Scientist: The target is antibiotic biosynthesis monooxygenase from Pseudomonadota: MEIRQLLALGTTMLAMASAPAFAQDSREPYVRVAEIEIDPGQLESYKAAVNEQIEAAVRLEPGVLALYAVADKENPARILVFEMYADVEAYRAHLETDHFKKYKFTTQDMVKSLKLRDAVPIRLGAKPR

The starting nanobody, numbered sequentially along the chain, is: QVQLVESGGGLVQAGGSLRLSCAASGFIDDVLRSGWYRQAPGKQRELVAAIDERGFAKYGDSVKGRFTISRGNAKNTVYLQMNSLSVEDTAVYYCARAVEYRIGVTTAEMFRYWGQGTQVTVSS

Predicted complex (target, then binder):
Amino acid sequence: MEIRQLLALGTTMLAMASAPAFAQDSREPYVRVAEIEIDPGQLESYKAAVNEQIEAAVRLEPGVLALYAVADKENPARILVFEMYADVEAYRAHLETDHFKKYKFTTQDMVKSLKLRDAVPIRLGAKPR
Amino acid sequence: QVQLVESGGGLVQAGGSLRLSCAASGFIDDVLRSGWYRQAPGKQRELVAAIDERGFAKYGDSVKGRFTISRGNAKNTVYLQMNSLSVEDTAVYYCARAVEYRIGVTTAEMFRYWGQGTQVTVSS
């Protein structure tokens, strides 16, 4: 049972585990799914940029709870990104980071299509590792 | 919750100009394209103009060269400058925001957020 999650993020001195799997009301995370089609000739460059951005976001932003990017096995230029933020304000902060702005600028000519979907969580489960 | 509010509509004489504004309230940072549509009485809603994040604009054939879509310095505001207006431009004008982007394609289904509309009436 993974009850002892990290609770306190940001500038507070005390980081205590949070149990977001049991919270639904004011602590419900902001969840989005991005469906992205990449120019196949630029796919390797895109993967490098998105890897750099996700690594930085997870390491530097306490409000980024998960960023999972996957490619369709049959068509690797089709990318799906599951995005989970502590709240809308955490998402807004993410958009203003240098690593996100670099990613956006670097990849702007690689993206053939992008569809953004807001999502309401039913259940969000992951093993710590 | 995003709400879109148009302003700047009204009555204008043929040959005149109007500038429409669209302000958004609430959270809008996932907007990929902004647009203006219009609907005249008895006609289908039609694209007037759309602009993407890169500043590329697309116009309906009947307004090319007379109308200009632009964004304000802040991401929350979009404008439509309408010059050389004629009676055929009389319509309700709607601003819209899209959460879907595809190169070379602009359809109304890509727009999630719509304003309530502002009346533009061109008198002869």

Colleague: Every structure and effect on binding here is computed rather than measured.

Scientist: Does R to S at binder position 112 make it stick better?

Colleague: No, predicted binding gets worse. This CDR3 arginine forms a salt bridge with target D118, and the serine variant has no reliable placement. The missing positive charge may be why.

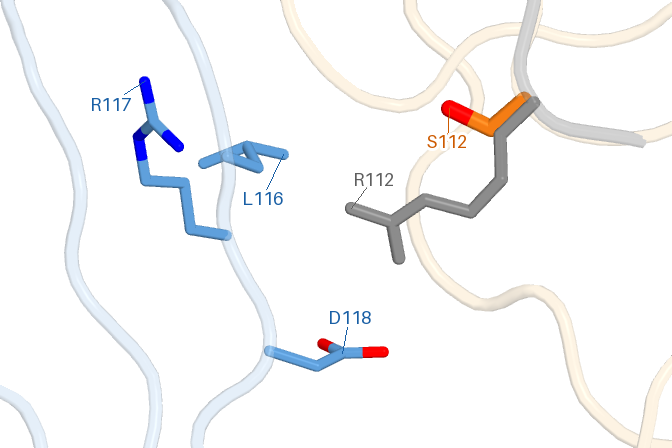
R to S at 112, overlaid on the parent pose near target L116, R117 and D118, with the old side chain gray, the new orange and the target blue. Throughout, dashed lines are the polar contacts of just the one model drawn; some don't hold up in repeat predictions, and the text doesn't count them.

Scientist: Does Y to F at position 101 leave binding intact?

Colleague: No, it impairs modelled binding. In CDR3, Y101 hydrogen-bonds to target L114, backbone to backbone. Phenylalanine could do the same, yet the variant's placement is uncertain. The contacts don't explain why the hydroxyl matters.

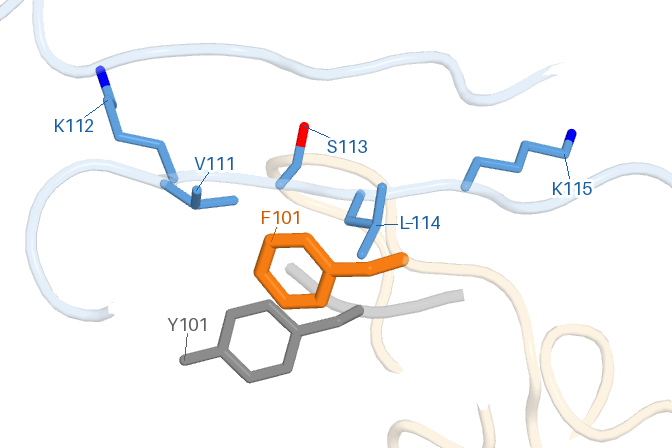
Y to F at 101, overlaid on the parent pose beside target V111 through K115.

Scientist: Which way does affinity move with R to L at position 102?

Colleague: Downward, in the prediction. R102 in CDR3 pairs with target E37 and rests against target S113. The variant finds no convincing fit, perhaps because leucine suits these polar neighbours poorly.

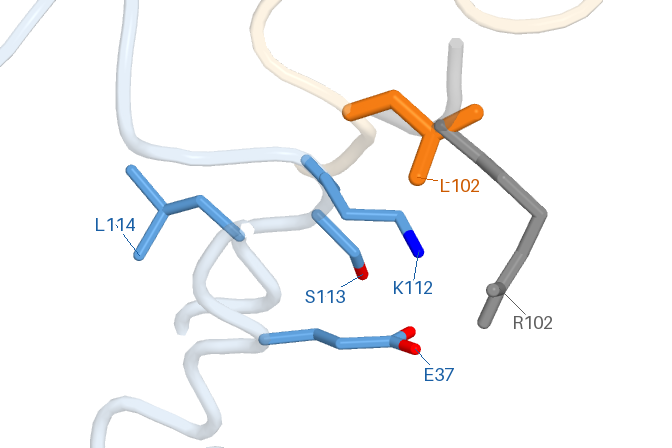
R to L at 102, near target E37 and S113.

Scientist: Is D to K at position 29 likely to reinforce the interaction?

Colleague: No, it is expected to undermine it. D29 in CDR1 only grazes target Y91 and L95, and the lysine variant cannot be placed reliably. A long, positive side chain may be hard to accommodate there.

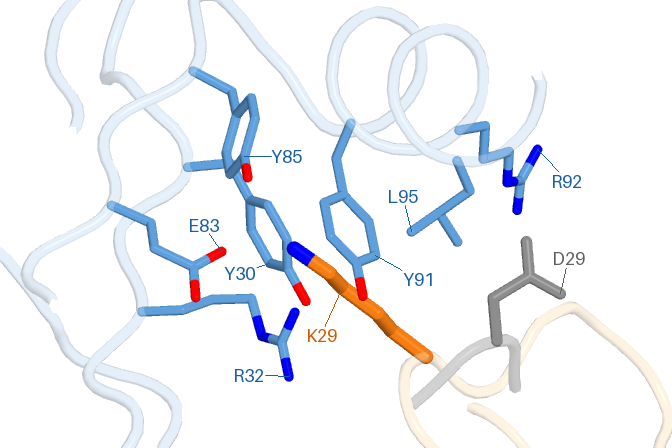
D to K at 29, overlaid on the parent pose near target R32, Y91, R92 and L95.

Scientist: Is F to D at position 27, with E to Y at 100, worth pursuing?

Colleague: No, it is predicted to bind worse. F27 in CDR1 lies against target V88, Y91 and R92, and E100 in CDR3 against target K115. No dependable pose emerges. Losing aromatic packing or the acid beside that lysine could each be responsible.

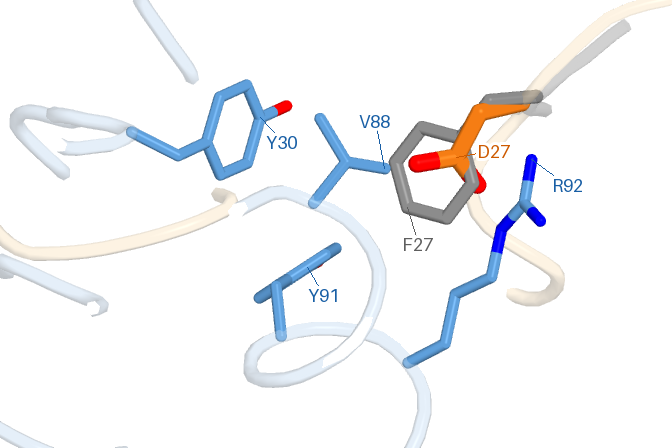
F to D at 27, overlaid on the parent pose near target V88, Y91 and R92.

Scientist: Does R to Q at position 54 give a tighter hold?

Colleague: No, computed binding weakens. R54 in CDR2 makes a salt bridge with target D109. Neutral glutamine cannot replace that pairing, which may explain the variant's uncertain placement.

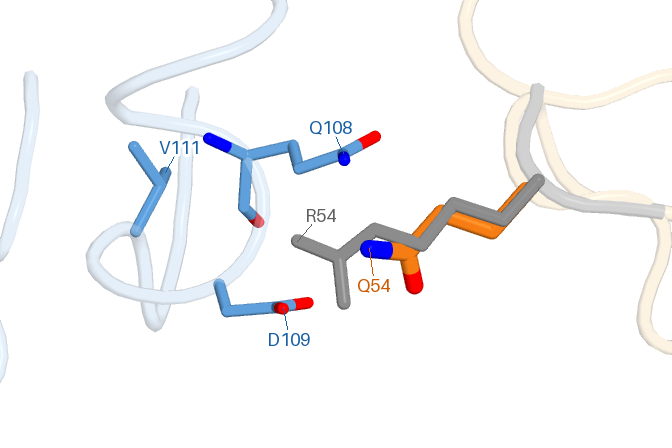
R to Q at 54, overlaid on the parent pose near target Q108, D109 and V111.

Scientist: Does binding survive R to H at position 54 with R to S at 102?

Colleague: It is predicted to suffer. The swaps remove the arginines that pair with target D109 and E37, and leave no trustworthy pose. Lost charge is a plausible cause, though the two effects cannot be separated.

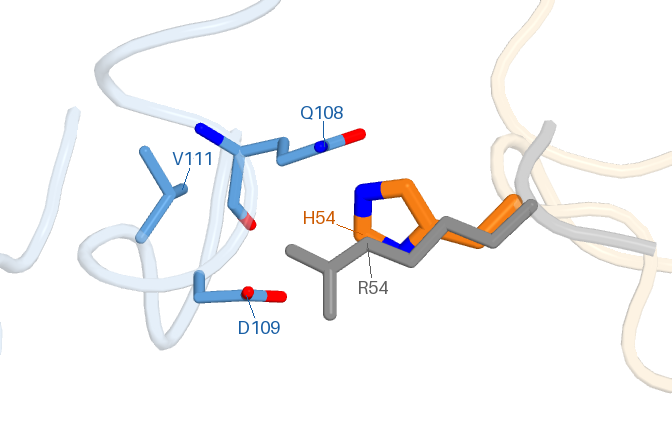
R to H at 54, overlaid on the parent pose near target Q108, D109 and V111.

Scientist: Where does affinity go with V to L at position 99 and I to R at 103?

Colleague: Sharply upward, as modelled, and both CDR3 swaps enter the parent sequence. L99 keeps valine's backbone hydrogen bond with target L116. R103 keeps isoleucine's backbone bond and packing with target K112, then adds a salt bridge to target D39 and hydrogen bonds to the backbone of target D109 and V111. The binder shifts, and its R102 loses the bridge to target E37. Arginine's long stem and charged tip seem well suited here, but this round isolates neither swap.

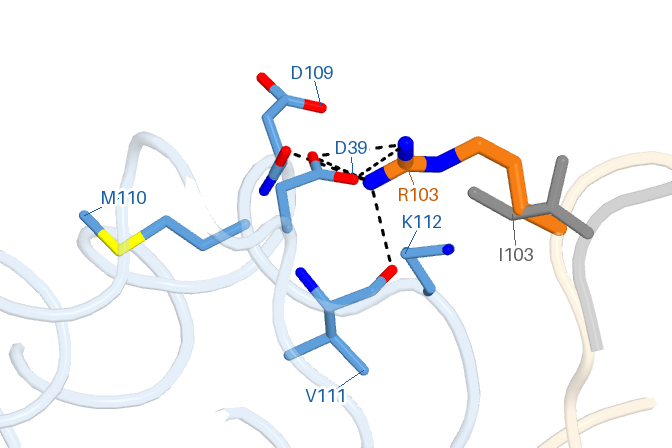
I to R at 103, near target D39, D109, V111 and K112.

Scientist: Would L back to V at position 99, with M to L at 110, strengthen the interaction?

Colleague: No, the predicted interaction is far weaker. V99 retains the backbone bond to target L116 and packs against it, while binder position 110 makes no lasting contact with either side chain. The pose moves, and binder R112 loses its bridge to target D118. Either swap might act indirectly, through the shape of CDR3.

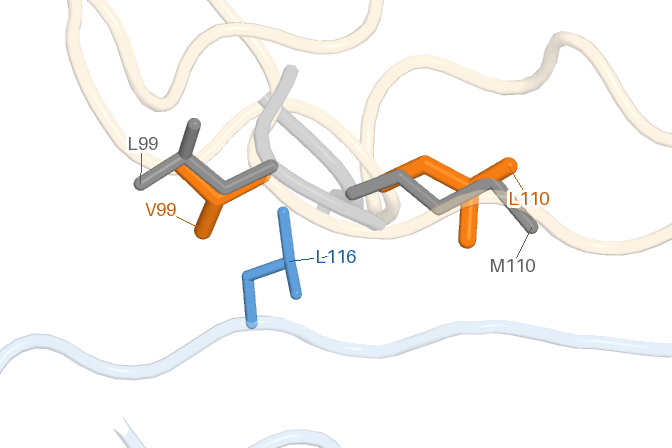
L to V at 99 and M to L at 110, with target L116.

Scientist: Is Y to K at position 113 worth taking further?

Colleague: No, modelled binding is much worse. Y113 in CDR3 only brushes target D118, and lysine makes no stable contact. As the binder shifts, its R112 loses the D118 bridge and approaches the like-charged target K115. The tyrosine may help position the loop.

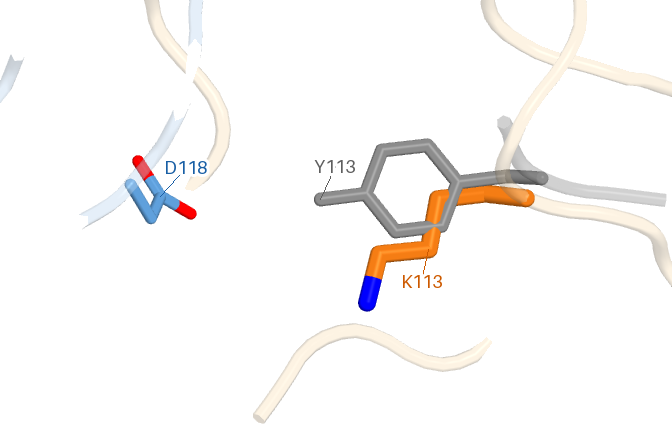
Y to K at 113, with target D118.

Scientist: Do Y to N at position 101 and R to S at 102 help it stick?

Colleague: No, predicted binding falls steeply. Both parent residues lean on target S113, and Y101 also bonds to the backbone of target L114. The variant has no credible pose, possibly because the shorter side chains cover this strand poorly.

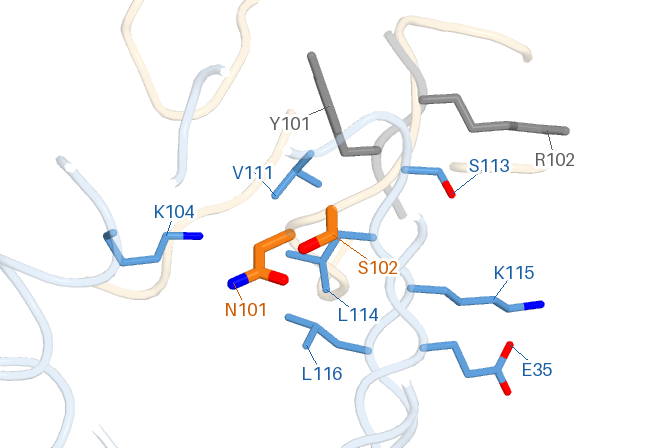
Y to N at 101 and R to S at 102, overlaid on the parent pose near target S113 and L114.

Scientist: Is binding preserved with F to Y at position 27 and E to D at 100?

Colleague: No, it is severely impaired in the prediction. Binder F27 sits against target V88, Y91 and R92, and binder E100 against target K115. Though both swaps are conservative, the variant's placement is unresolved. The added hydroxyl or the shorter acid may fit badly.

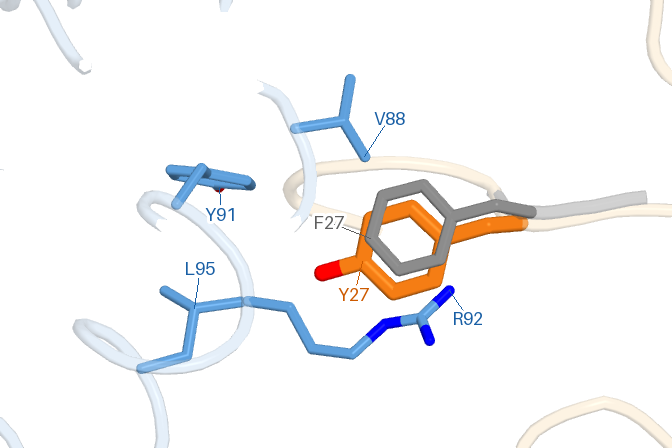
F to Y at 27, overlaid on the parent pose near target V88, Y91, R92 and L95.

Scientist: How does affinity move with D to S at position 29 and R to S at 54?

Colleague: Computed affinity drops. S29 gains a hydrogen bond to target Y30, where aspartate has no steady partner, but S54 gives up the bridge to target D109. The binder moves, and its F27 loses its packing on target Y91. The lost bridge may dominate, given the earlier glutamine result.

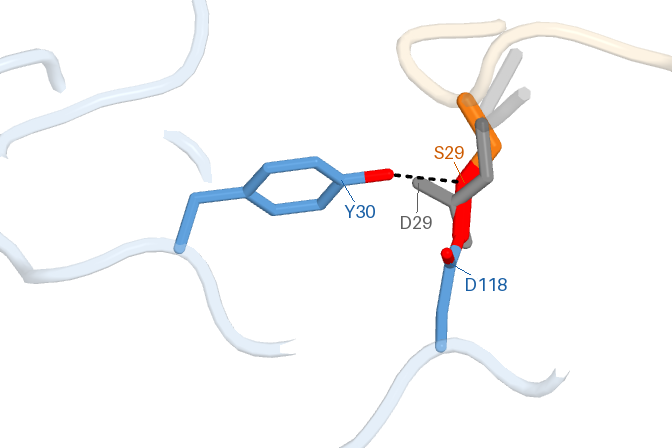
D to S at 29, with the parent overlaid on the new pose and target Y30 and D118 drawn.

Scientist: Is R to E at position 102 likely to reinforce binding?

Colleague: No, it is predicted to weaken it. Glutamate still rests on target S113, but the pose changes. Binder F27 loses its packing on target Y91 and R92, and binder R112 its bridge to target D118. Reversing the charge seems to disturb how the whole binder sits.

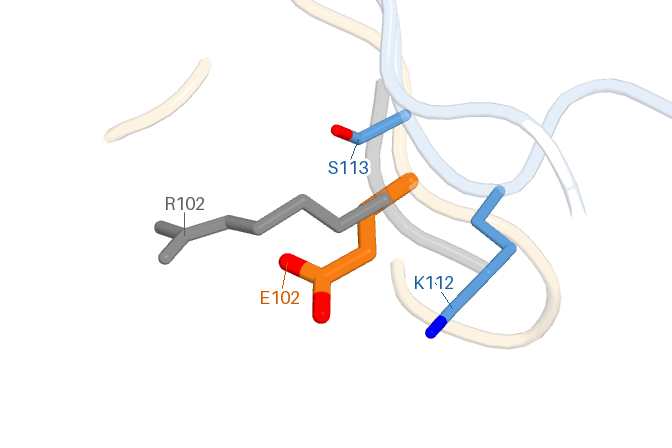
R to E at 102, beside target K112 and S113.

Scientist: Is D to G at position 29 worth pursuing?

Colleague: Yes, it is predicted to bind better, and it joins the parent sequence. D29 has no persistent contact, and glycine only skims target R32, Y91 and L95. However, the binder resettles, and its D30 gains a backbone hydrogen bond to target Y91 and a salt bridge with target K104. Glycine's small size or flexibility may allow this, apparently outweighing the loss of binder R112's bridge to target D118.

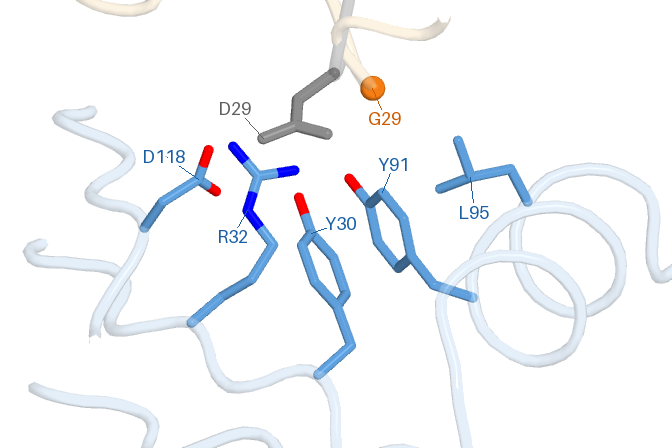
D to G at 29, near target R32, Y91 and L95.

Scientist: Does E to F at position 53 make it stick better?

Colleague: Yes, modelled binding improves, and the swap is kept. This CDR2 position trades a salt bridge with target K104 for packing against target K104 and Q108, while binder D30 loses its bond to target Y91. The ring probably covers the carbon-rich stems of those side chains, and D30 still supplies a counter-charge for the lysine.

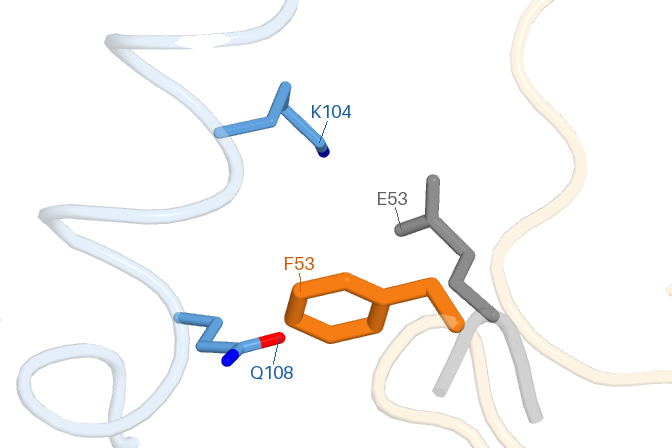
E to F at 53, beside target K104 and Q108.

Scientist: Does Y to L at position 101 leave binding intact?

Colleague: No, predicted binding is far worse. Leucine keeps the backbone bond with target L114 but loses tyrosine's packing on target V111. Together with the phenylalanine result, this suggests that the whole tyrosine side chain matters.

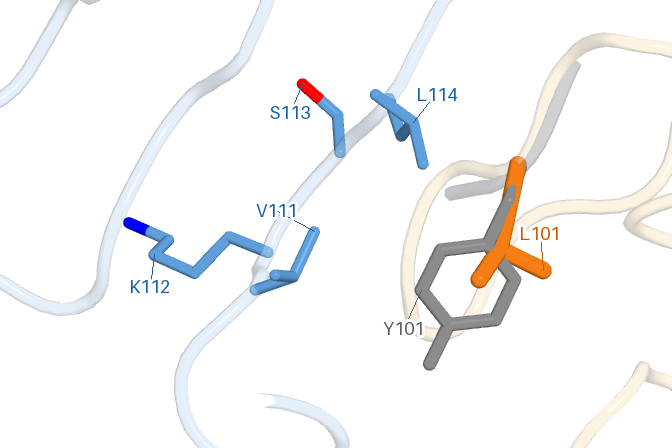
Y to L at 101, beside target V111 through L114.

Scientist: Which design comes out best overall?

Colleague: The predictions favor the one carrying G29, F53, L99 and R103: QVQLVESGGGLVQAGGSLRLSCAASGFIGDVLRSGWYRQAPGKQRELVAAIDFRGFAKYGDSVKGRFTISRGNAKNTVYLQMNSLSVEDTAVYYCARALEYRRGVTTAEMFRYWGQGTQVTVSS

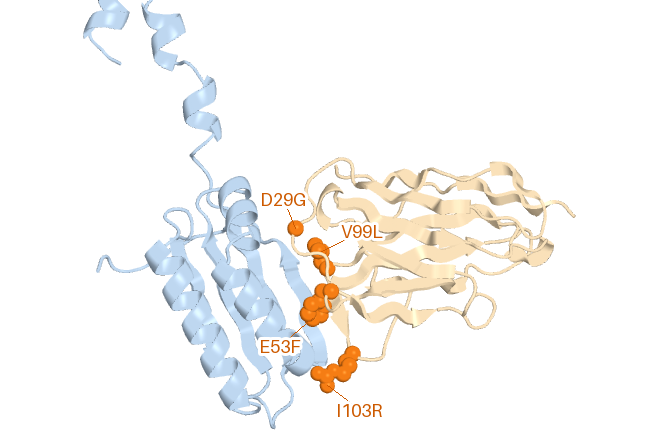
The final complex, with the target pale blue, the binder pale orange and the changed side chains as orange spheres.

Scientist: What does this target want from a binder?

Colleague: The predictions favor a CDR3 whose backbone pairs with the target strand, through binder positions 99, 101 and 103 to target L116, L114 and K112. They prefer leucine at 99 together with arginine at 103, which reaches target D39. Tyrosine suits 101, with glutamate retained at 100 and arginine at 102.

Against the target's helices, they favor phenylalanines at binder 27 and 53 for packing, and arginine at 54 for target D109. Glycine at 29 appears to let binder D30 reach target K104, while binder L32 covers target L114 and L116 on the strand.

They disfavor lysine at binder 29 or 113, replacing Y101, and altering F27 and E100 together, even conservatively. Replacing the arginines at 54, 102 or 112 also lowers predicted binding, although the best design does without the starting salt bridges of the last two.